Design review: a minibinder for an HTH hxlR-type domain

The target is an HTH hxlR-type domain-containing protein, shown here as: MTSLSTCAAGRPHDVYDAQCPCRGILDLLADKWSALILGALEGGPMRFGELKRKLEGISPKVLTSCLRRLEDRDLVAREIFAEVPARVEYSLTALGADAAKPLQSLRDWVESNIQRFPDL

The binder is a 92-residue minibinder, and its starting sequence was: QSDYEKAADMLLGNMFDQQDADDKEKKKMRKVFKKNKDDIKDPKKIAKLLIKLLGGNKDLALAAALTLYYKAKKAGNKKIEKYGKDIIKEIQ

Here is the predicted structure of the unmutated complex.
Amino acid sequence: MTSLSTCAAGRPHDVYDAQCPCRGILDLLADKWSALILGALEGGPMRFGELKRKLEGISPKVLTSCLRRLEDRDLVAREIFAEVPARVEYSLTALGADAAKPLQSLRDWVESNIQRFPDL
Amino acid sequence: QSDYEKAADMLLGNMFDQQDADDKEKKKMRKVFKKNKDDIKDPKKIAKLLIKLLGGNKDLALAAALTLYYKAKKAGNKKIEKYGKDIIKEIQ
Repeated sequence: MTSLSTCAAGRPHDVYDAQCPCRGILDLLADKWSALILGALEGGPMRFGELKRKLEGISPKVLTSCLRRLEDRDLVAREIFAEVPARVEYSLTALGADAAKPLQSLRDWVESNIQRFPDL
Repeated sequence: QSDYEKAADMLLGNMFDQQDADDKEKKKMRKVFKKNKDDIKDPKKIAKLLIKLLGGNKDLALAAALTLYYKAKKAGNKKIEKYGKDIIKEIQ
């Protein structure tokens, strides 16, 4: 535990403070693939291959890394069903579903305003 | 020897299913398995190979090995059941 790396005791967390742990969460959520994964999972549990196809352009290595980071922060849950054949599913946790809401607004804004960026 | 080759083919197929591999990915994985055919008897080496081919995803590697293990157990193939169990242990 590195409690000395957090905001001063008794003060609200401040994302503009370089030592605030909020920075790590903001960095995770600002990652393109992490944001898209959370959005894709809003429709329910998905298998790895389904996510890979939906997130056009992602490699299996990058998808694995992103899913692990989201799982480490309790935003995504993974479940292995020990049936035959065995099946792995990824889904949003309650916390992940909460985090996906502001990301939906960001995605909606970009899609609605993309014509305002003419050199893309 | 023949049993291990059949088990390796099953693992390869299980990997295709877990990753929903396309034809290009399947060709690549088959090629790598062929190059490493002498290592298929060693659960430690095959476990590393599964993880590598699945993009470092231990969950998918575990699912592929579990599928082999349970199929061997249902079939009464004690040798391949133990092989699958050992692979699972090495992944975890």

No binding was measured for anything described here; the structures and the outcomes alike are computed predictions.

The site on the target has three parts. Helices supply F48, G49, E50, K52, R53, P60, K61, T64 and R68. Strands supply R78, I80, V88 and Y90. A loop runs through A82, E83, V84, P85 and A86. It is a mixed surface, with greasy patches beside several positive charges. In the starting model the binder met it mainly with helix 1, the loop just after it, and helix 4. Each step below was compared with the parent sequence, meaning the best design up to that point.

Step 1. Carrying Y70F and K71R, the binder was predicted to attach to the target more firmly. Both residues sit on the binder's helix 4, over the target's loop. Y70 had packed on A82 and V84, and F70 did the same without the hydroxyl; R71 kept K71's packing on V84. The binder's L66 also gained contact with A86. Losing a polar group in a greasy spot may have helped, but the two mutations were not separated. Both joined the parent sequence.

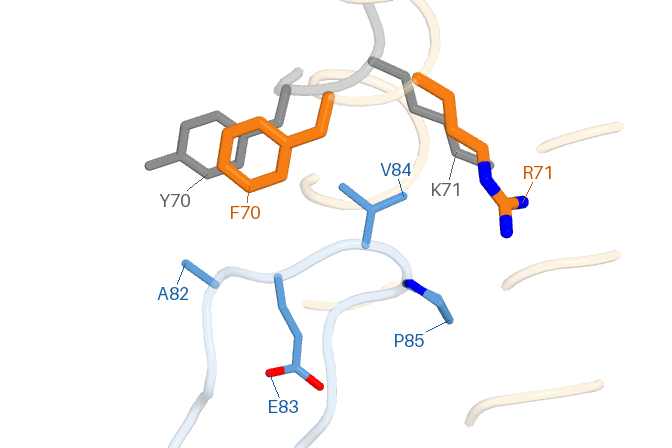
Y70F and K71R near target residues A82, E83, V84 and P85, with the old side chains in gray, the new ones in orange and the target's residues in blue. Here and below, any dashes link polar atoms that lie close in one sampled model; only those that persist from model to model count as bonds in the text.

Step 2. With N57F and F70L introduced, the predicted affinity of the binder for the target fell sharply. N57, in a binder loop, had hydrogen-bonded to the target's T64 and Y90 and packed on T64. F70 had packed on A82 and V84. Neither replacement was placed with confidence. Phenylalanine cannot replace asparagine's side-chain hydrogen bonds, a likely part of the loss, though the share due to F70L is unknown. The parent sequence stayed as it was.

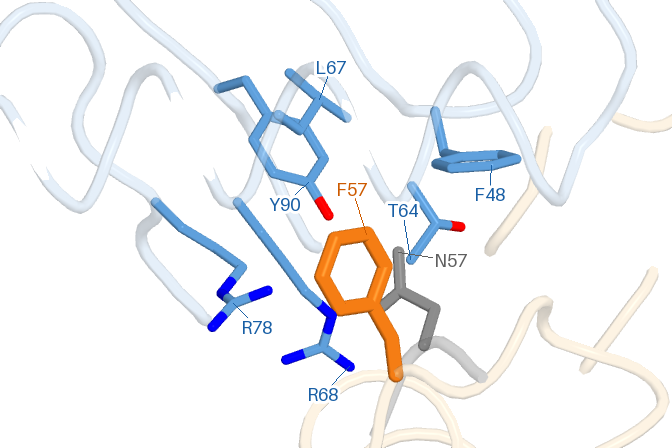
N57F near target residues F48, T64, L67, R68, R78 and Y90.

Step 3. Predicted binding after N57Q was much weaker. Glutamine kept the hydrogen bonds to the target's T64 and Y90 and the packing on T64, and added packing on F48. Elsewhere, the binder's Q19 lost its contact with P60. The listed contacts do not account for so large a drop; one inference is that the longer side chain fits poorly in this spot. N57 was retained.

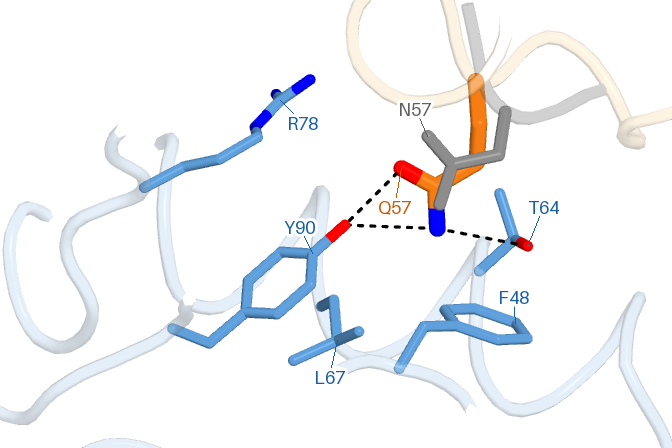
N57Q near target residues F48, T64, L67, R78 and Y90.

Step 4. Carrying T67V, the binder was predicted to attach to the target less firmly. T67, on helix 4, had packed on the target's P85 while its side chain hydrogen-bonded to the backbone of A86. V67 packed on both residues but could not make that bond. Contacts from F70 and R71 to V84 also went, while A63 gained R87 and L66 gained A82. The missing hydrogen bond is the probable reason. T67 stayed.

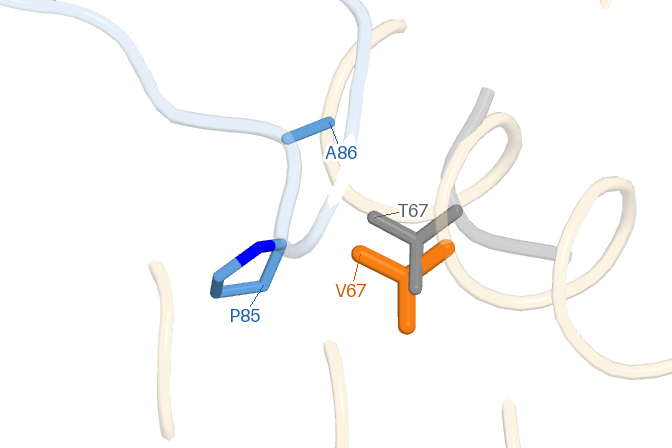
T67V near target residues P85 and A86.

Step 5. With Q19M introduced, the predicted affinity of the binder for the target rose. Residue 19 is on helix 1, against the target's F48 and P60. Methionine kept that packing, and the hydrogen bond to K52 survived because the binder's backbone makes it. G55 gained a backbone hydrogen bond to T64, while N57 lost its own bond to T64. A greasier side chain probably suits F48 and P60 better than an amide does. Q19M joined the parent sequence.

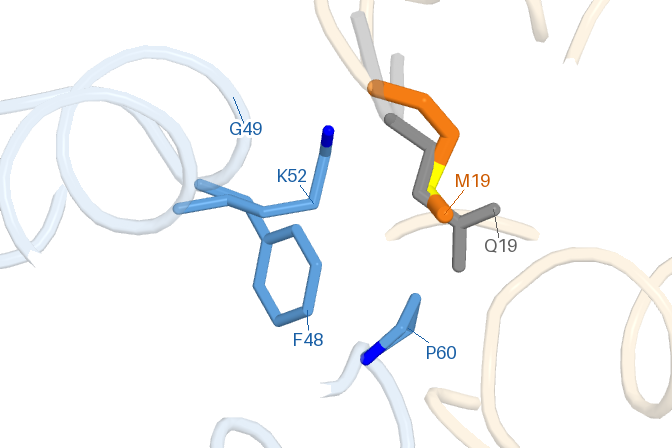
Q19M near target residues F48, G49, K52 and P60.

Step 6. Predicted binding after M19Y, G55D and T67I was much weaker. Y19 preserved all of M19's listed contacts. D55 exchanged the backbone hydrogen bond to the target's T64 for packing on K61, and I67 lost the side-chain bond to the backbone of A86. N57 also lost its packing on T64, and R71 its packing on V84. The lost hydrogen bonds may explain part of the fall, but this step cannot divide the blame. None of the three was kept.

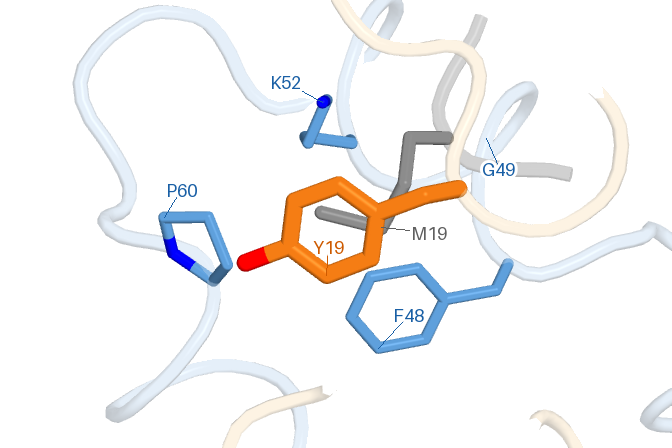
M19Y near target residues F48, G49, K52 and P60.

Step 7. Carrying G55D and T67I, without the tyrosine, the binder was again predicted to attach to the target much less firmly. D55 once more packed on the target's K61 instead of bonding to T64. I67 touched A86 but lost both P85 and the hydrogen bond. This pair was therefore damaging without any change at M19, plausibly through those lost bonds, though the two mutations remain unseparated. The parent sequence was unchanged.

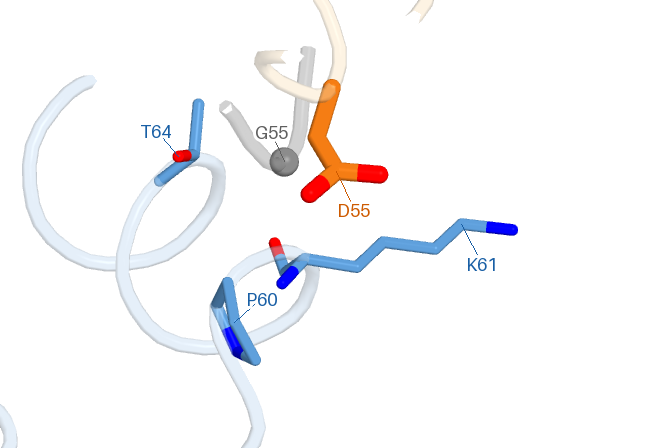
G55D near target residues P60, K61 and T64.

Step 8. With T67Y introduced, the predicted affinity of the binder for the target fell. Y67 packed on the target's V84 and P85 but lost the hydrogen bond to the backbone of A86. Nearby, D59 lost V88, A63 lost A86 and F70 lost A82. The likely reading is that a large ring crowds its neighbors here, on top of the missing bond. T67 was kept.

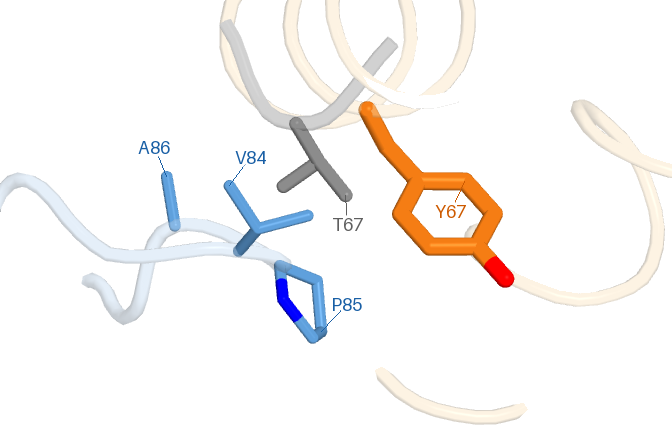
T67Y near target residues V84, P85 and A86.

Step 9. Predicted binding after D20A was about the same. D20 lies in the loop after helix 1, where it had packed on the target's G49 and R53 and formed a salt bridge with R53. A20 kept the packing and lost the salt bridge. That charge pair therefore seems to contribute little overall. With no gain predicted, D20 remained in the parent sequence.

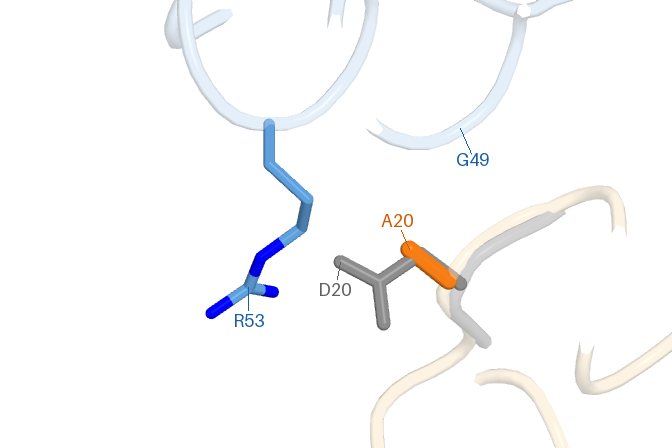
D20A near target residues G49 and R53.

Step 10. Carrying L60A, the binder was predicted to attach to the target less firmly. L60, on helix 4, had packed on the target's F48 and V88; A60 lost F48 and only grazed V88. New contacts from M19 to K52, N57 to F48 and A63 to R87 did not make up for it. Alanine is probably too small to cover this greasy patch. L60 was retained.

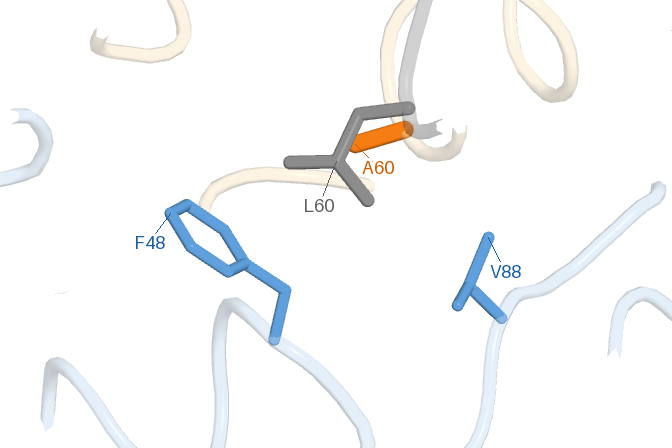
L60A near target residues F48 and V88.

Step 11. With D17E, D20Q and D59Y introduced, the predicted affinity of the binder for the target rose. E17 kept the salt bridge to the target's R47. Q20 gave up the salt bridge to R53 but hydrogen-bonded to it and to the backbone of E50. D59 had paired with R78 while sitting near the like-charged E71; Y59 hydrogen-bonded to R78 and packed on R78 and I80. M19 exchanged its backbone bond to K52 for packing on it. Relief from the repulsion at E71 may have helped, but no single mutation can be credited. All three joined the parent sequence.

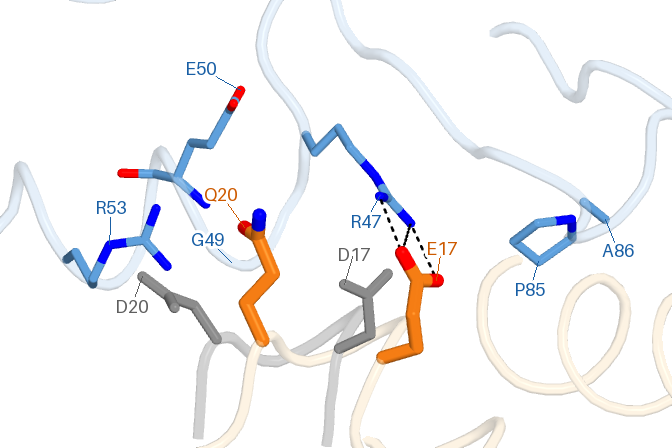
D17E and D20Q near target residues R47, G49, E50, R53, P85 and A86.

Step 12. Predicted binding after Q20N and R71A was weaker. N20 kept only the packing on the target's G49, losing R53 and the bond to the backbone of E50. A71 had no steady contact, where R71 had packed on V84. Both new side chains are shorter, which probably cost reach, but their effects cannot be told apart. Neither was kept.

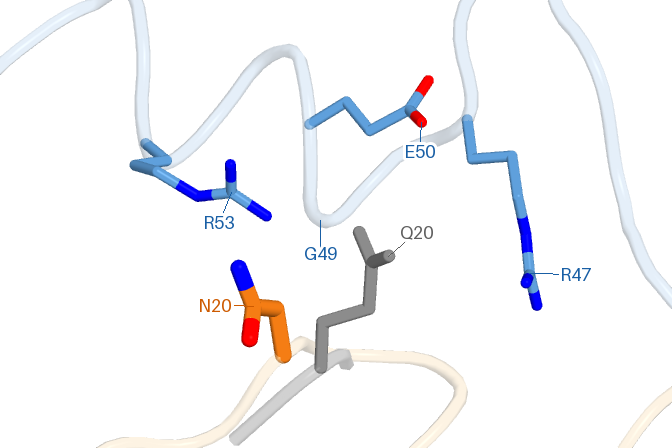
Q20N near target residues R47, G49, E50 and R53.

Step 13. Carrying E17D, Q20D and G55D, the binder was predicted to attach to the target much less firmly. D17 scarcely reached the target's R47, so that salt bridge was gone. D20 regained one with R53 but lost the bond to E50. D55 again gave up T64 for K61. The shorter acid at 17 and the lost bond at 55 are both plausible causes, with no way to rank them here. The parent sequence stood.

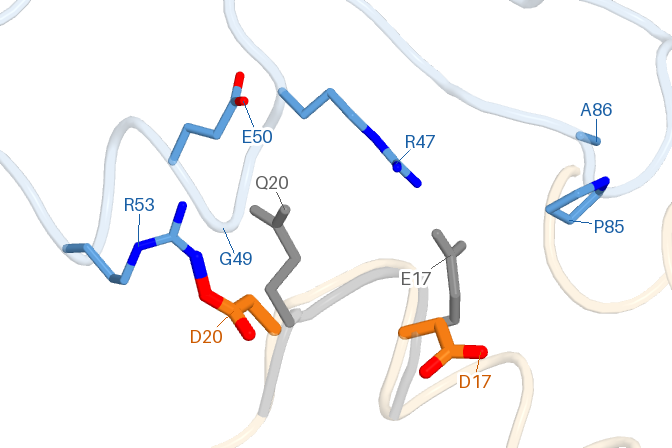
E17D and Q20D near target residues R47, G49, E50, R53, P85 and A86.

Step 14. With L60F introduced, the predicted affinity of the binder for the target fell sharply. L60 had packed on the target's F48 and V88, whereas the position of F60 could not be modelled reliably. Since alanine also did worse here, the pocket appears to favor leucine's size, with the ring probably too bulky. L60 stayed.

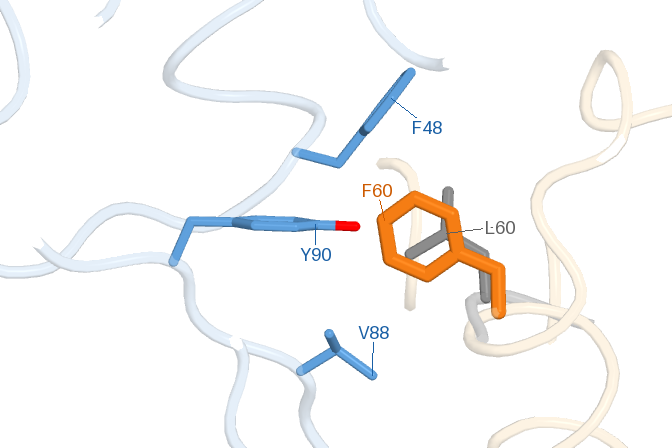
L60F near target residues F48, V88 and Y90.

Step 15. Predicted binding after Q20M was about the same. M20 lost the side-chain hydrogen bonds to the target's R53 and the backbone of E50. It packed on R47, G49, E50 and R53 instead, and its own backbone bonded to R53. Broader packing may have offset the lost polar contacts. Q20 was kept, as nothing was gained.

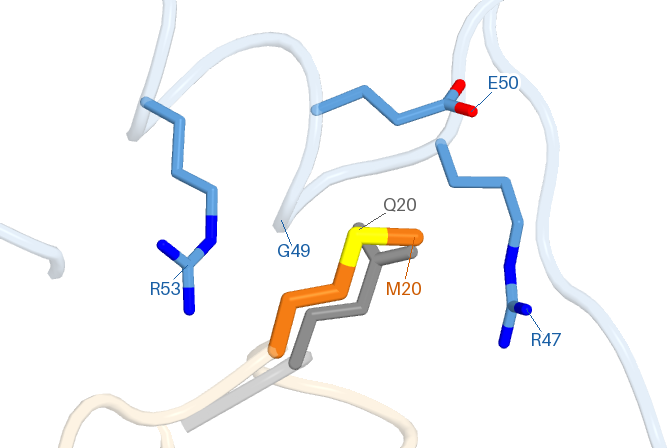
Q20M near target residues R47, G49, E50 and R53.

Step 16. Carrying Q20D and L54R, the binder was predicted to attach to the target much less firmly. D20 formed a salt bridge with the target's R53 but lost the bond to E50. On helix 3, L54 had only brushed T64, and R54 only brushed P60. Q18 also lost its side-chain bond to the backbone of A86. These contacts do not clearly explain a fall of this size, and the two mutations were not separated. Neither was adopted.

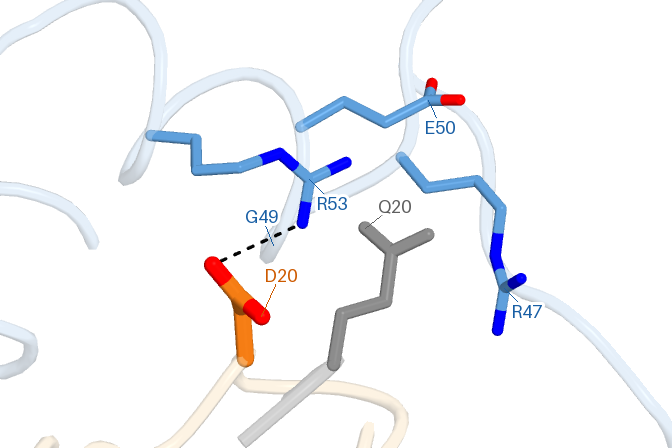
Q20D near target residues R47, G49, E50 and R53.

Step 17. With Q18S, L60M and A63M introduced, the predicted affinity of the binder for the target fell sharply. Q18 had hydrogen-bonded to the backbone of the target's A86, L60 had packed on F48 and V88, and A63 had packed on A86. None of the three new side chains settled into a dependable position. Serine is shorter than glutamine and methionine much larger than alanine, so poor fit is a reasonable inference, though not one that singles out a mutation. All three were dropped.

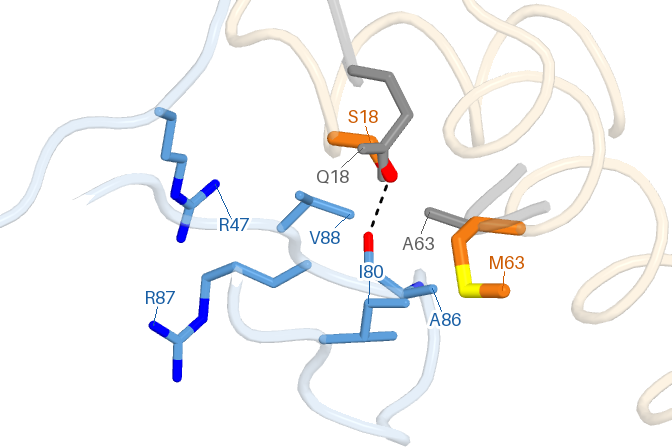
Q18S and A63M near target residues R47, I80, A86, R87 and V88.

Step 18. Predicted binding after Y59Q was weaker. Y59 had hydrogen-bonded to the target's R78 and packed on R78 and I80. Q59 still packed on R78 and picked up V88, but lost the hydrogen bond and I80. The aromatic ring probably covers this patch better than a slimmer amide. Y59 was retained.

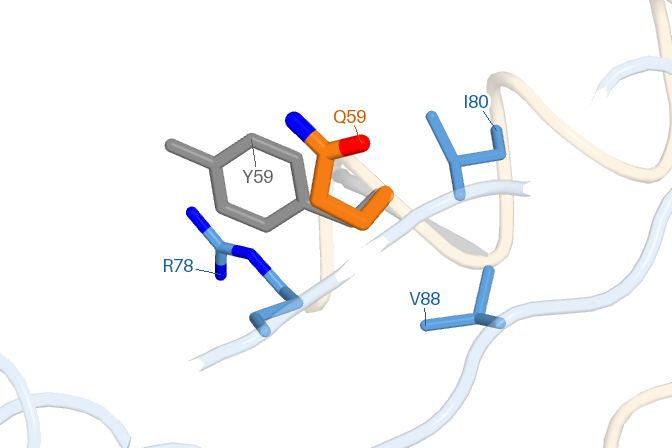
Y59Q near target residues R78, I80 and V88.

The best design overall was the parent sequence set at step 11, which carries D17E, Q19M, D20Q, D59Y, Y70F and K71R. It was predicted to bind far better than the starting design, and its interface was modelled with confidence: QSDYEKAADMLLGNMFEQMQADDKEKKKMRKVFKKNKDDIKDPKKIAKLLIKLLGGNKYLALAAALTLYFRAKKAGNKKIEKYGKDIIKEIQ

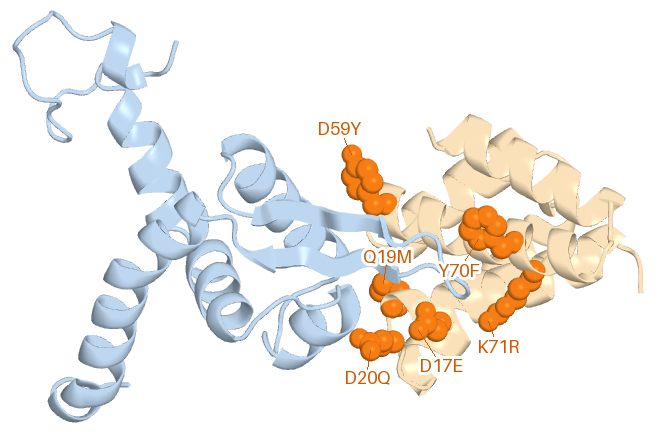
The whole complex, with the target in pale blue, the binder in pale orange and the side chains that differ from the start as orange spheres.

What this target wants from a binder, as far as the predictions go, is close fit along helix 4 and well-placed polar groups around it. L60 should stay leucine against F48 and V88: alanine and phenylalanine each did worse alone, and methionine failed in company. T67 should keep a small side chain that can hydrogen-bond to the backbone of A86; valine and tyrosine each lost ground, as did isoleucine in combinations. N57 tolerated neither glutamine nor, in a pair, phenylalanine.

At 59, the predictions favor tyrosine over glutamine beside R78 and I80; its advantage over aspartate was seen only alongside other mutations. At 19, methionine suits F48 and P60 better than glutamine. Phenylalanine at 70 and arginine at 71 look favorable near V84, but they were tested only with partners.

Position 20 is more forgiving: swapping aspartate for alanine, or glutamine for methionine, changed little. Glutamate at 17, facing R47, and glycine at 55, bonding to T64 through its backbone, are sensible to keep, though the evidence for both comes from combinations. The main things to avoid are oversized side chains at 60 and 67, the loss of the hydrogen bond to A86, and aspartate at 55.